# Fitting a minibinder to CheY

How can a small protein hold a surface where oily side chains lie among charged ones? That is the problem at this site on Pseudomonas chemotaxis protein CheY, where two helices and a neighboring strand offer both nonpolar patches and groups that need water or a polar partner. All structures and binding effects here come from computational prediction, and none has been measured.

Target sequence: MPNKALRILIADEQHFHRMKIERLFNALGYYRVAPVQSLEEMLTVVEYGCEPFDLVVINASMAGETLGLHGFLLDNPQVRHALVYNAQARRSPMPVAGQGKVQVSHAVLPDQVGILRLMAAIDPPCKDADQPWLTELYKSQMRLAVRRNCQF

Starting binder: MISYSELLDFFRGLFRGRFFLYEMFREPAEKGSEKAKKGLKLFSKKGFKRFYESNMGFLEFLFKNGDVPEEDYERLSRSLESFYKFYLPLYR

Modelled complex:
């Protein structure tokens, strides 16, 4: 069952990119998705926000070359997990990383399989040792959420 | 072509998500948080107007690019204005 309370930040300068990425999350049942359009906005939200984001999804090109993006995301307590995409587009490309707090992809945009895999790691199903009915409910809600296109 | 209903749902959620960012800073700032007051400079009422204008420009881009027919563009433009007018008075 998707944890609908997860707080997700999408950081990309292009409206069309943010639209595509939000729809990927909505298809999986994640609707607490907030958009930022600039590096300044992203830094403000992450640095001055009162609660951490569970996931920050950021286009590497938005950070420019002067921000140590990997270290910033890794060492920041306001970021629980991060996905950096389009990392090959940087002058100094970031190495691909498929595990850990900060994952890095060279893909120009995330795709459905990639987001599904990411969220399965961040938001794993509840353990069902004492509550096997929760496992069946989770499977049912996951199927419903994947087909659903709803903003809230 | 991009579906009218998909774009409407996208813009509705987008305005809600932008307002969420304002709310994240509003209450702590009212309680005296200097960090939250810095956040409000970007996610203020003035920033929300710029956000609205940027999204109107994006919708116009989609129309000129052939992704949205004229009838949908006109209806979505009115919807964006309605979302803006709905949230604007909720900003302090």
């Amino acid at each position: 069952m998707p944890n609908k309370a997860l707080r997700i930040l999408i950081a990309d300068e292009q409206h069309f990119h943010r639209m595509k990425i939000e729809r990927l999350f909505n298809a999986l049942g994640y609707y607490r998705v907030a958009p930022v359009q600039s590096l300044e906005e992203m830094l403000t939200v992450v640095e001055y926000g009162c609660e951490p984001f569970d996931l920050v999804v950021i286009n590497a090109s938005m950070a420019g070359e002067t921000l140590g993006l990997h270290g910033f995301l890794l060492d920041n307590p306001q970021v629980r997990h991060a996905l950096v995409y389009n990392a090959q587009a940087r002058r100094s490309p970031m190495p691909v990383a498929g595990q850990g707090k900060v994952q890095v992809s060279h893909a120009v945009l995330p795709d459905q399989v990639g987001i599904l895999r990411l969220m399965a790691a961040i938001d794993p199903p509840c353990k069902d040792a004492d509550q096997p009915w929760l496992t069946e409910l989770y499977k049912s809600q996951m199927r419903l959420a994947v087909r659903r296109n709803c903003q809230f | 072509m991009i579906s009218y209903s998909e774009l409407l749902d996208f813009f509705r959620g987008l305005f809600r998500g932008r307002f969420f960012l304002y709310e994240m800073f509003r209450e702590p700032a009212e309680k005296g948080s200097e960090k939250a007051k810095k956040g409000l400079k970007l996610f203020s009422k003035k920033g929300f107007k710029r956000f609205y204008e940027s999204n109107m420009g994006f919708l116009e881009f989609l129309f000129k690019n052939g992704d949205v027919p004229e009838e949908d563009y006109e209806r979505l433009s009115r919807s964006l204005e309605s979302f803006y007018k709905f949230y604007l008075p909720l900003y302090r």

The binder's first helix runs across target M19, A34, P35 and V45. Its second meets target T44 and Y48, and its third reaches target H15 and F16. Every replacement is in the binder, and each variant is compared with the parent sequence, the best design up to that point.

## 1. L7R, D9T and F20T

This variant is predicted to bind much worse and is discarded. Binder L7 only grazes target M19 in the parent, and D9 has no steady partner, but F20 lies against target R7, R32 and A34. The variant has no reliable pose. Losing that broad aromatic face is a plausible cause, though the other replacements could contribute.

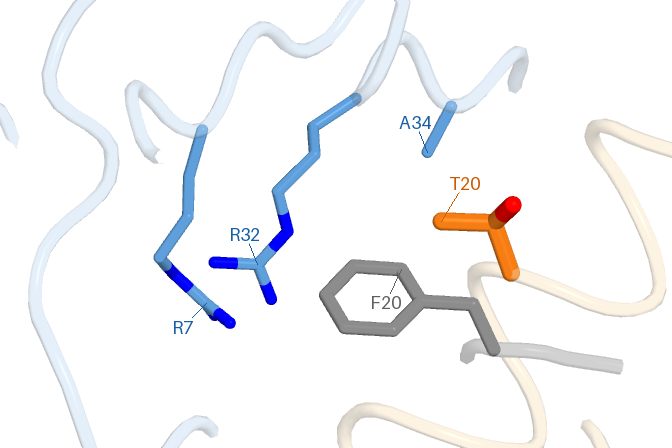
F20T beside target R7, R32 and A34, with the old side chain gray, the new one orange and target residues blue. In every panel, a dashed line is a polar contact in that particular model; the discussion ignores those that don't recur across predictions.

## 2. F10M and S79A

With F10M and S79A, predicted binding is much stronger, and both enter the parent sequence. In the first helix, F10 touches target M19, whereas M10 spans target F16, M19 and R23. Binder F11 and L14 also gain contact with M19, and binder R16 forms a salt bridge to target E22, although F20 loses target R7.

Flexible methionine may fit this patch better than a rigid ring. Position 79, in the fourth helix, has no steady contact either way, but its contribution is not tested separately.

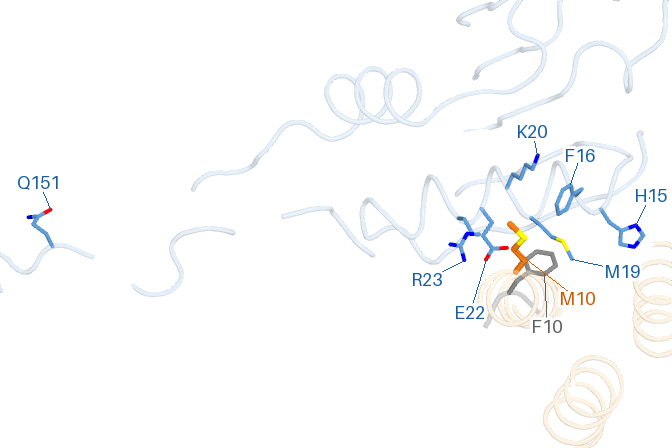
F10M near target F16, M19 and R23.

## 3. S33I

S33I alone is predicted to be very harmful and is dropped. The loop serine barely reaches target C50, yet isoleucine leaves no dependable pose. So faint a contact does not explain the result. Perhaps the loop cannot accommodate a bulky, branched side chain.

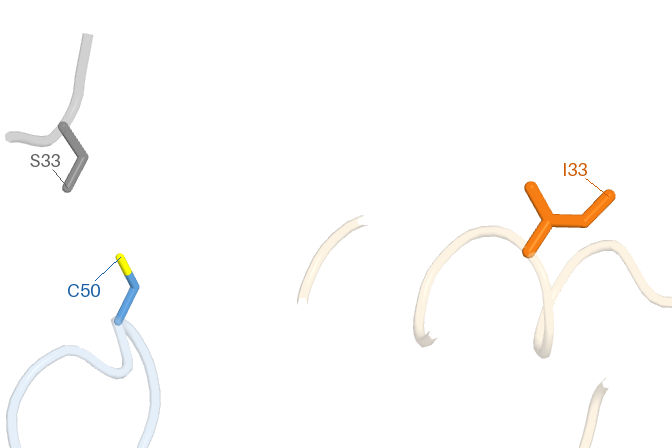
S33I near target C50, with the variant laid onto the parent's pose.

## 4. L42M, F43L and K46E

Together these are predicted to bind better, and all three are kept. In the second helix, M42 touches target E41 and T44 as leucine does, while L43 gives up phenylalanine's contacts with target E41 and V45. Position 46, in the third helix, has no steady partner before or after.

Elsewhere, binder L14 gains a backbone hydrogen bond with target E22, and binder K35 bonds to the backbone of target G49, while binder L21 loses target V36. The binder may be settling differently, but no single replacement can take the credit.

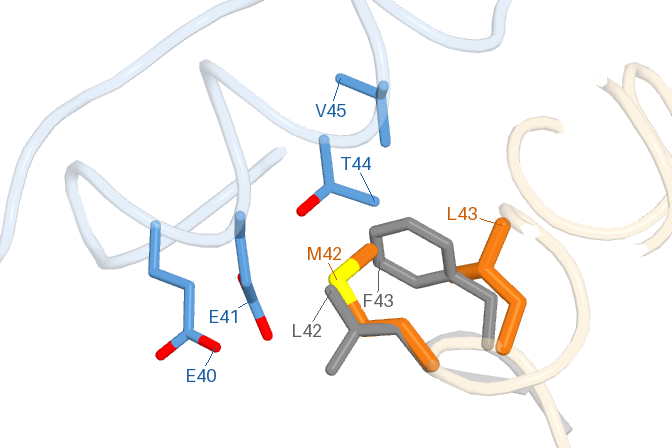
L42M and F43L beside target E40, E41, T44 and V45.

## 5. G13Y, S33F and F58N

Predicted binding is far weaker for this combination, so the parent stands. Binder G13 and S33 only brush target E22 and C50, while F58, in the third helix, covers target H15, F16 and M19. No reliable pose emerges. Adding rings in place of small residues could cause crowding, and asparagine would cover a nonpolar patch poorly. Either might be enough.

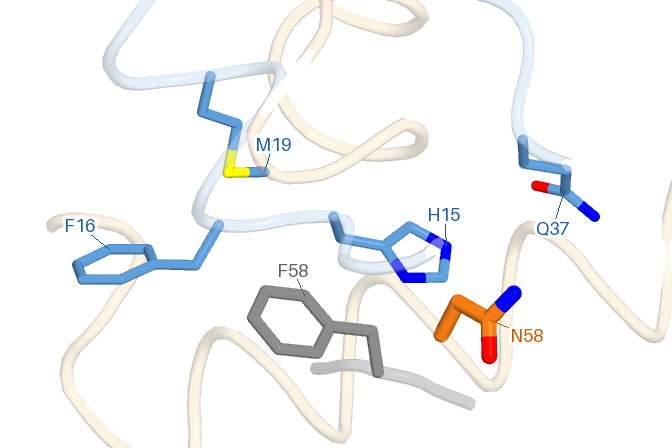
F58N near target H15, F16 and M19, with the variant laid onto the parent's pose.

## 6. G13A, F25V and A36L

This set is predicted to bind much worse and is set aside. The parent's F25 rests on target V45, Y48 and G49, while G13 skims target E22 and A36 skims target Y48 and C50. The variant cannot be placed confidently. Valine may be too short to replace the ring, or the two enlarged residues may lack room.

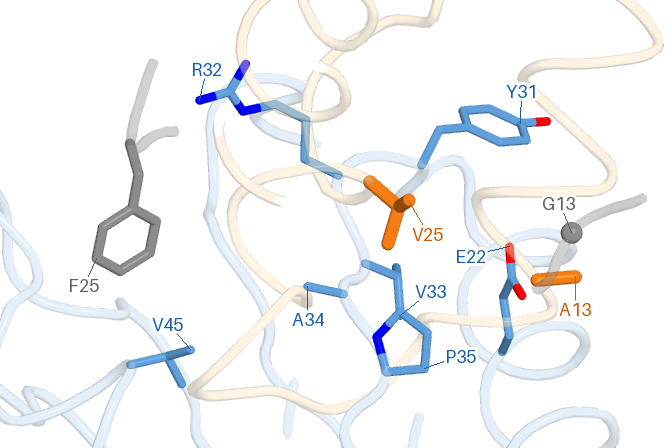
F25V and G13A with target E22, V45 and strand residues including A34, the variant laid onto the parent's pose.

## 7. E6D, P28A and N55D

These replacements are jointly predicted to be harmful and are not retained. Binder D6 keeps the salt bridge to target R23 but loses glutamate's packing against it, as might be expected of a shorter chain. A28 still touches target C50, and D55 turns a faint contact with target H15 into a hydrogen bond. Meanwhile, binder M10 loses target F16, and binder K35 loses its bond to target G49. The new hydrogen bond apparently cannot offset these losses.

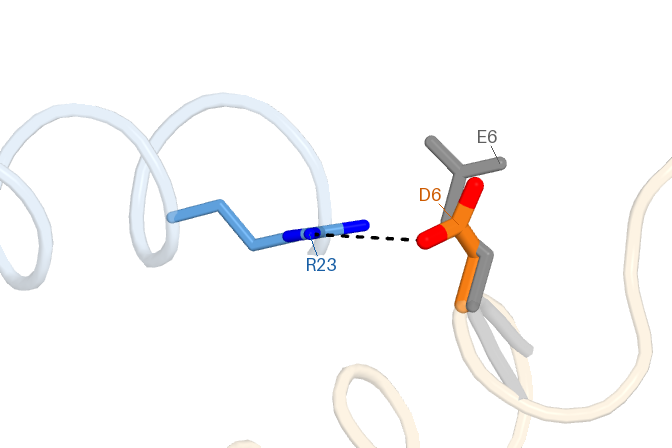
E6D beside target R23.

## 8. F20Q and L21F

The pair is predicted to bind far worse, leaving the parent unchanged. Binder F20 normally lies on target R32 and A34, with L21 on target A34 and V45. The variant has no trustworthy pose. Moving the ring one position along a helix points it in another direction, so it probably cannot stand in for the original.

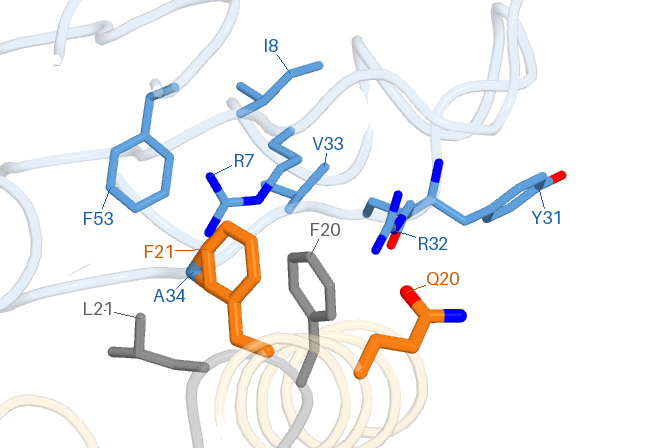
L21F and F20Q near target R7, R32, A34 and F53.

## 9. F63Y

F63Y is predicted to be harmless but brings no gain, and it is not kept. Neither ring at this third-helix position makes steady contact with the target, so the added hydroxyl presumably has little to act on.

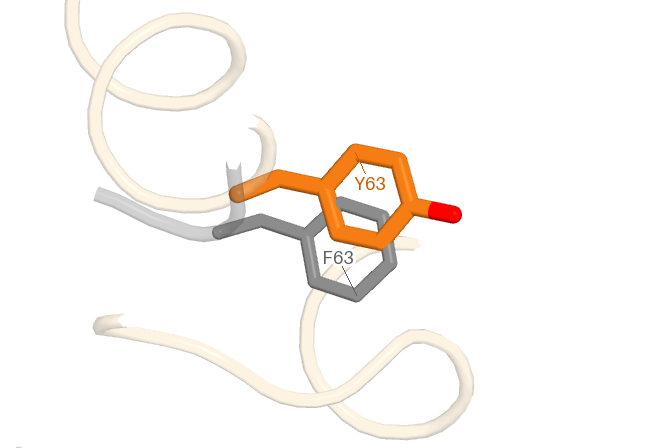
F63Y, with no target residue close enough to be drawn.

## 10. S54D

Predicted binding is about the same with S54D, and the parent keeps serine. S54, in the third helix, bonds to target H15 through both side chain and backbone. Aspartate retains a hydrogen bond to H15 but loses the backbone one, while binder L7 and L62 gain contact with target F16. These changes may roughly cancel.

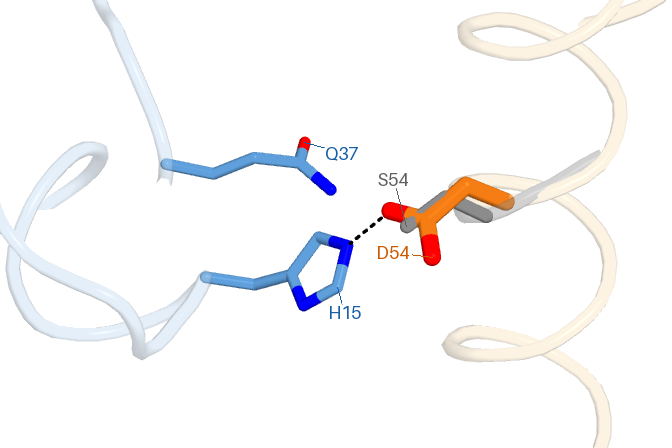
S54D near target H15 and Q37.

## 11. L14Q

L14Q is predicted to be helpful and joins the parent sequence. Glutamine preserves leucine's packing on target R18, M19 and P35 and the backbone bond with target E22, then adds a side-chain hydrogen bond to E22. Binder R18 also gains a bond to the backbone of target P35. Glutamine seems suited to this mixed spot in the first helix's path: its carbon stem packs while its amide satisfies a charged neighbor.

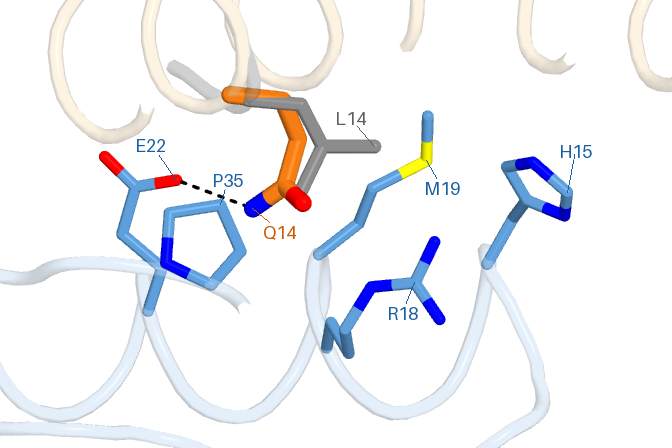
L14Q among target H15, R18, M19, E22 and P35.

## 12. G17Y

With G17Y, predicted binding is much weaker, and glycine stays. G17 only grazes target V33, A34 and P35. Tyrosine packs against target E22, Y31, V33 and P35 and bonds to target N26. However, binder R16 loses its links to both E22 and N26, and binder Q14 loses target R18. The ring appears to displace a better arrangement, so its own new contacts are a poor guide to its value.

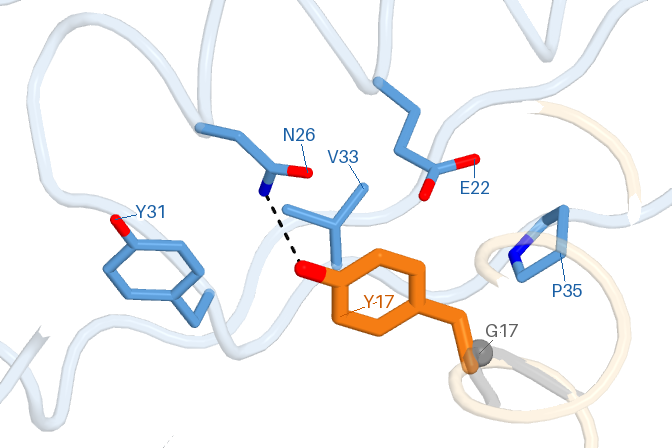
G17Y near target E22, N26, Y31, V33 and P35, with the old binder laid onto the new pose.

## 13. R18H and S54D

This variant is predicted to bind about as well as the parent and is not adopted. Binder R18 forms a salt bridge with target E41 and bonds to the backbone of target P35, whereas histidine barely reaches P35. D54 again keeps a bond to target H15, and binder Q14 loses target R18. New contacts may compensate: binder D9 pairs with target R23, L7 touches target F16, and F20 touches target V33.

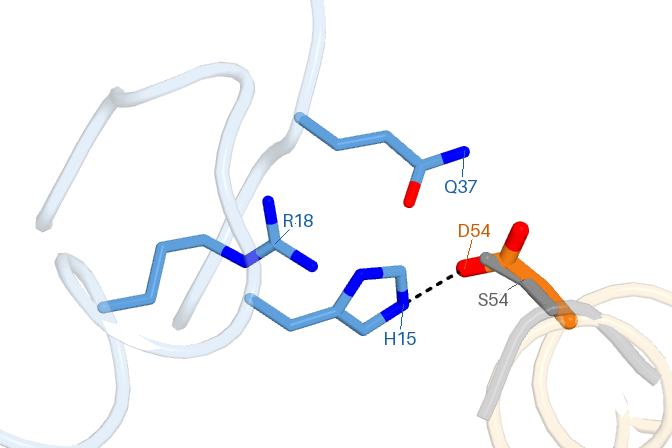
S54D near target H15, R18 and Q37.

## 14. M42L and R92N

These are predicted to be neutral, so the parent remains. Binder L42 touches target E41 and T44 just as methionine does, and terminal position 92 has no steady contact in either form. This suggests that methionine was not the main source of the predicted gain in variant 4.

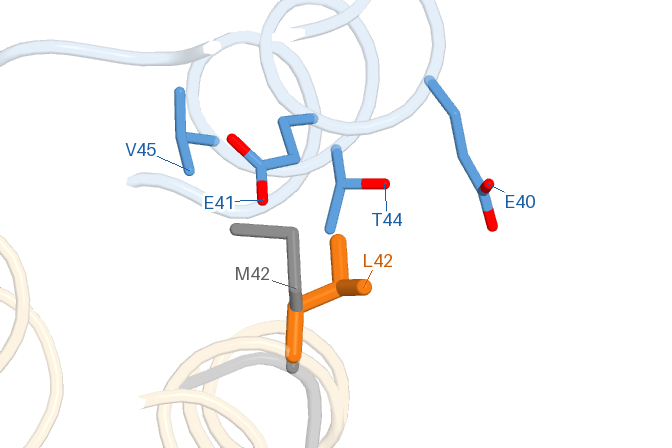
M42L beside target E40, E41, T44 and V45.

## 15. F20L, L21M and F25P

This combination is predicted to be very harmful and is rejected. Binder L20 loses the ring's contacts with target R7, R32 and A34. P25 leaves target V45, Y48 and G49 and only brushes C50. M21 keeps target A34 and V45 and adds F53. Binder R16 trades target E22 and N26 for the backbone of Y31, and binder R18 loses its bond to target P35. Removing both rings is a likely cause, and proline may also distort the helix.

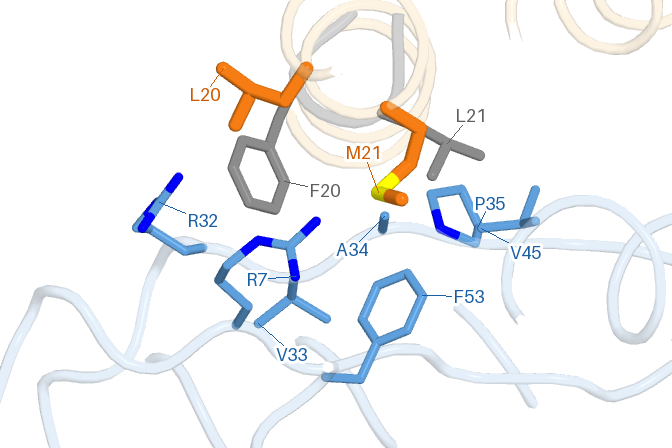
L21M and F20L near target R7, R32, A34, V45 and F53.

## The resulting design

The best design is variant 11, carrying F10M, L14Q, L42M, F43L, K46E and S79A. It is predicted to bind much better than the starting binder, with a confidently modelled interface.

Final sequence: MISYSELLDMFRGQFRGRFFLYEMFREPAEKGSEKAKKGLKMLSKEGFKRFYESNMGFLEFLFKNGDVPEEDYERLSRALESFYKFYLPLYR

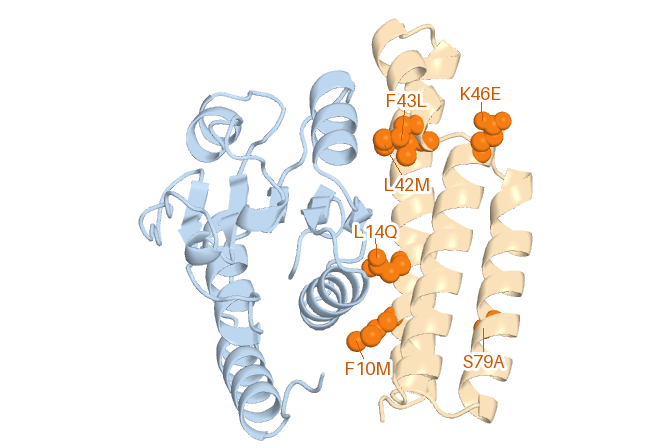
The final complex, with the target pale blue, the binder pale orange and side chains that differ from the start as orange spheres.

## What this target wants

The predictions favor a first helix that combines nonpolar packing with well-placed polar groups. Flexible M10 covers target F16, M19 and R23, while Q14 and R16 engage target E22. Binder F20, L21 and F25 cover the stretch from target R32 and A34 to V45 and Y48, and F58 covers target H15, F16 and M19 from the third helix. Keeping these hydrophobic residues looks prudent, although each was replaced only alongside other changes.

Binder position 54 accepts serine or aspartate as a partner for target H15, position 42 accepts leucine or methionine, and the salt bridge from binder R18 appears replaceable. The predictions disfavor bulk at binder G17 and S33 and, less certainly, any enlargement of G13. They also disfavor new contacts that come at the expense of the polar links around target E22.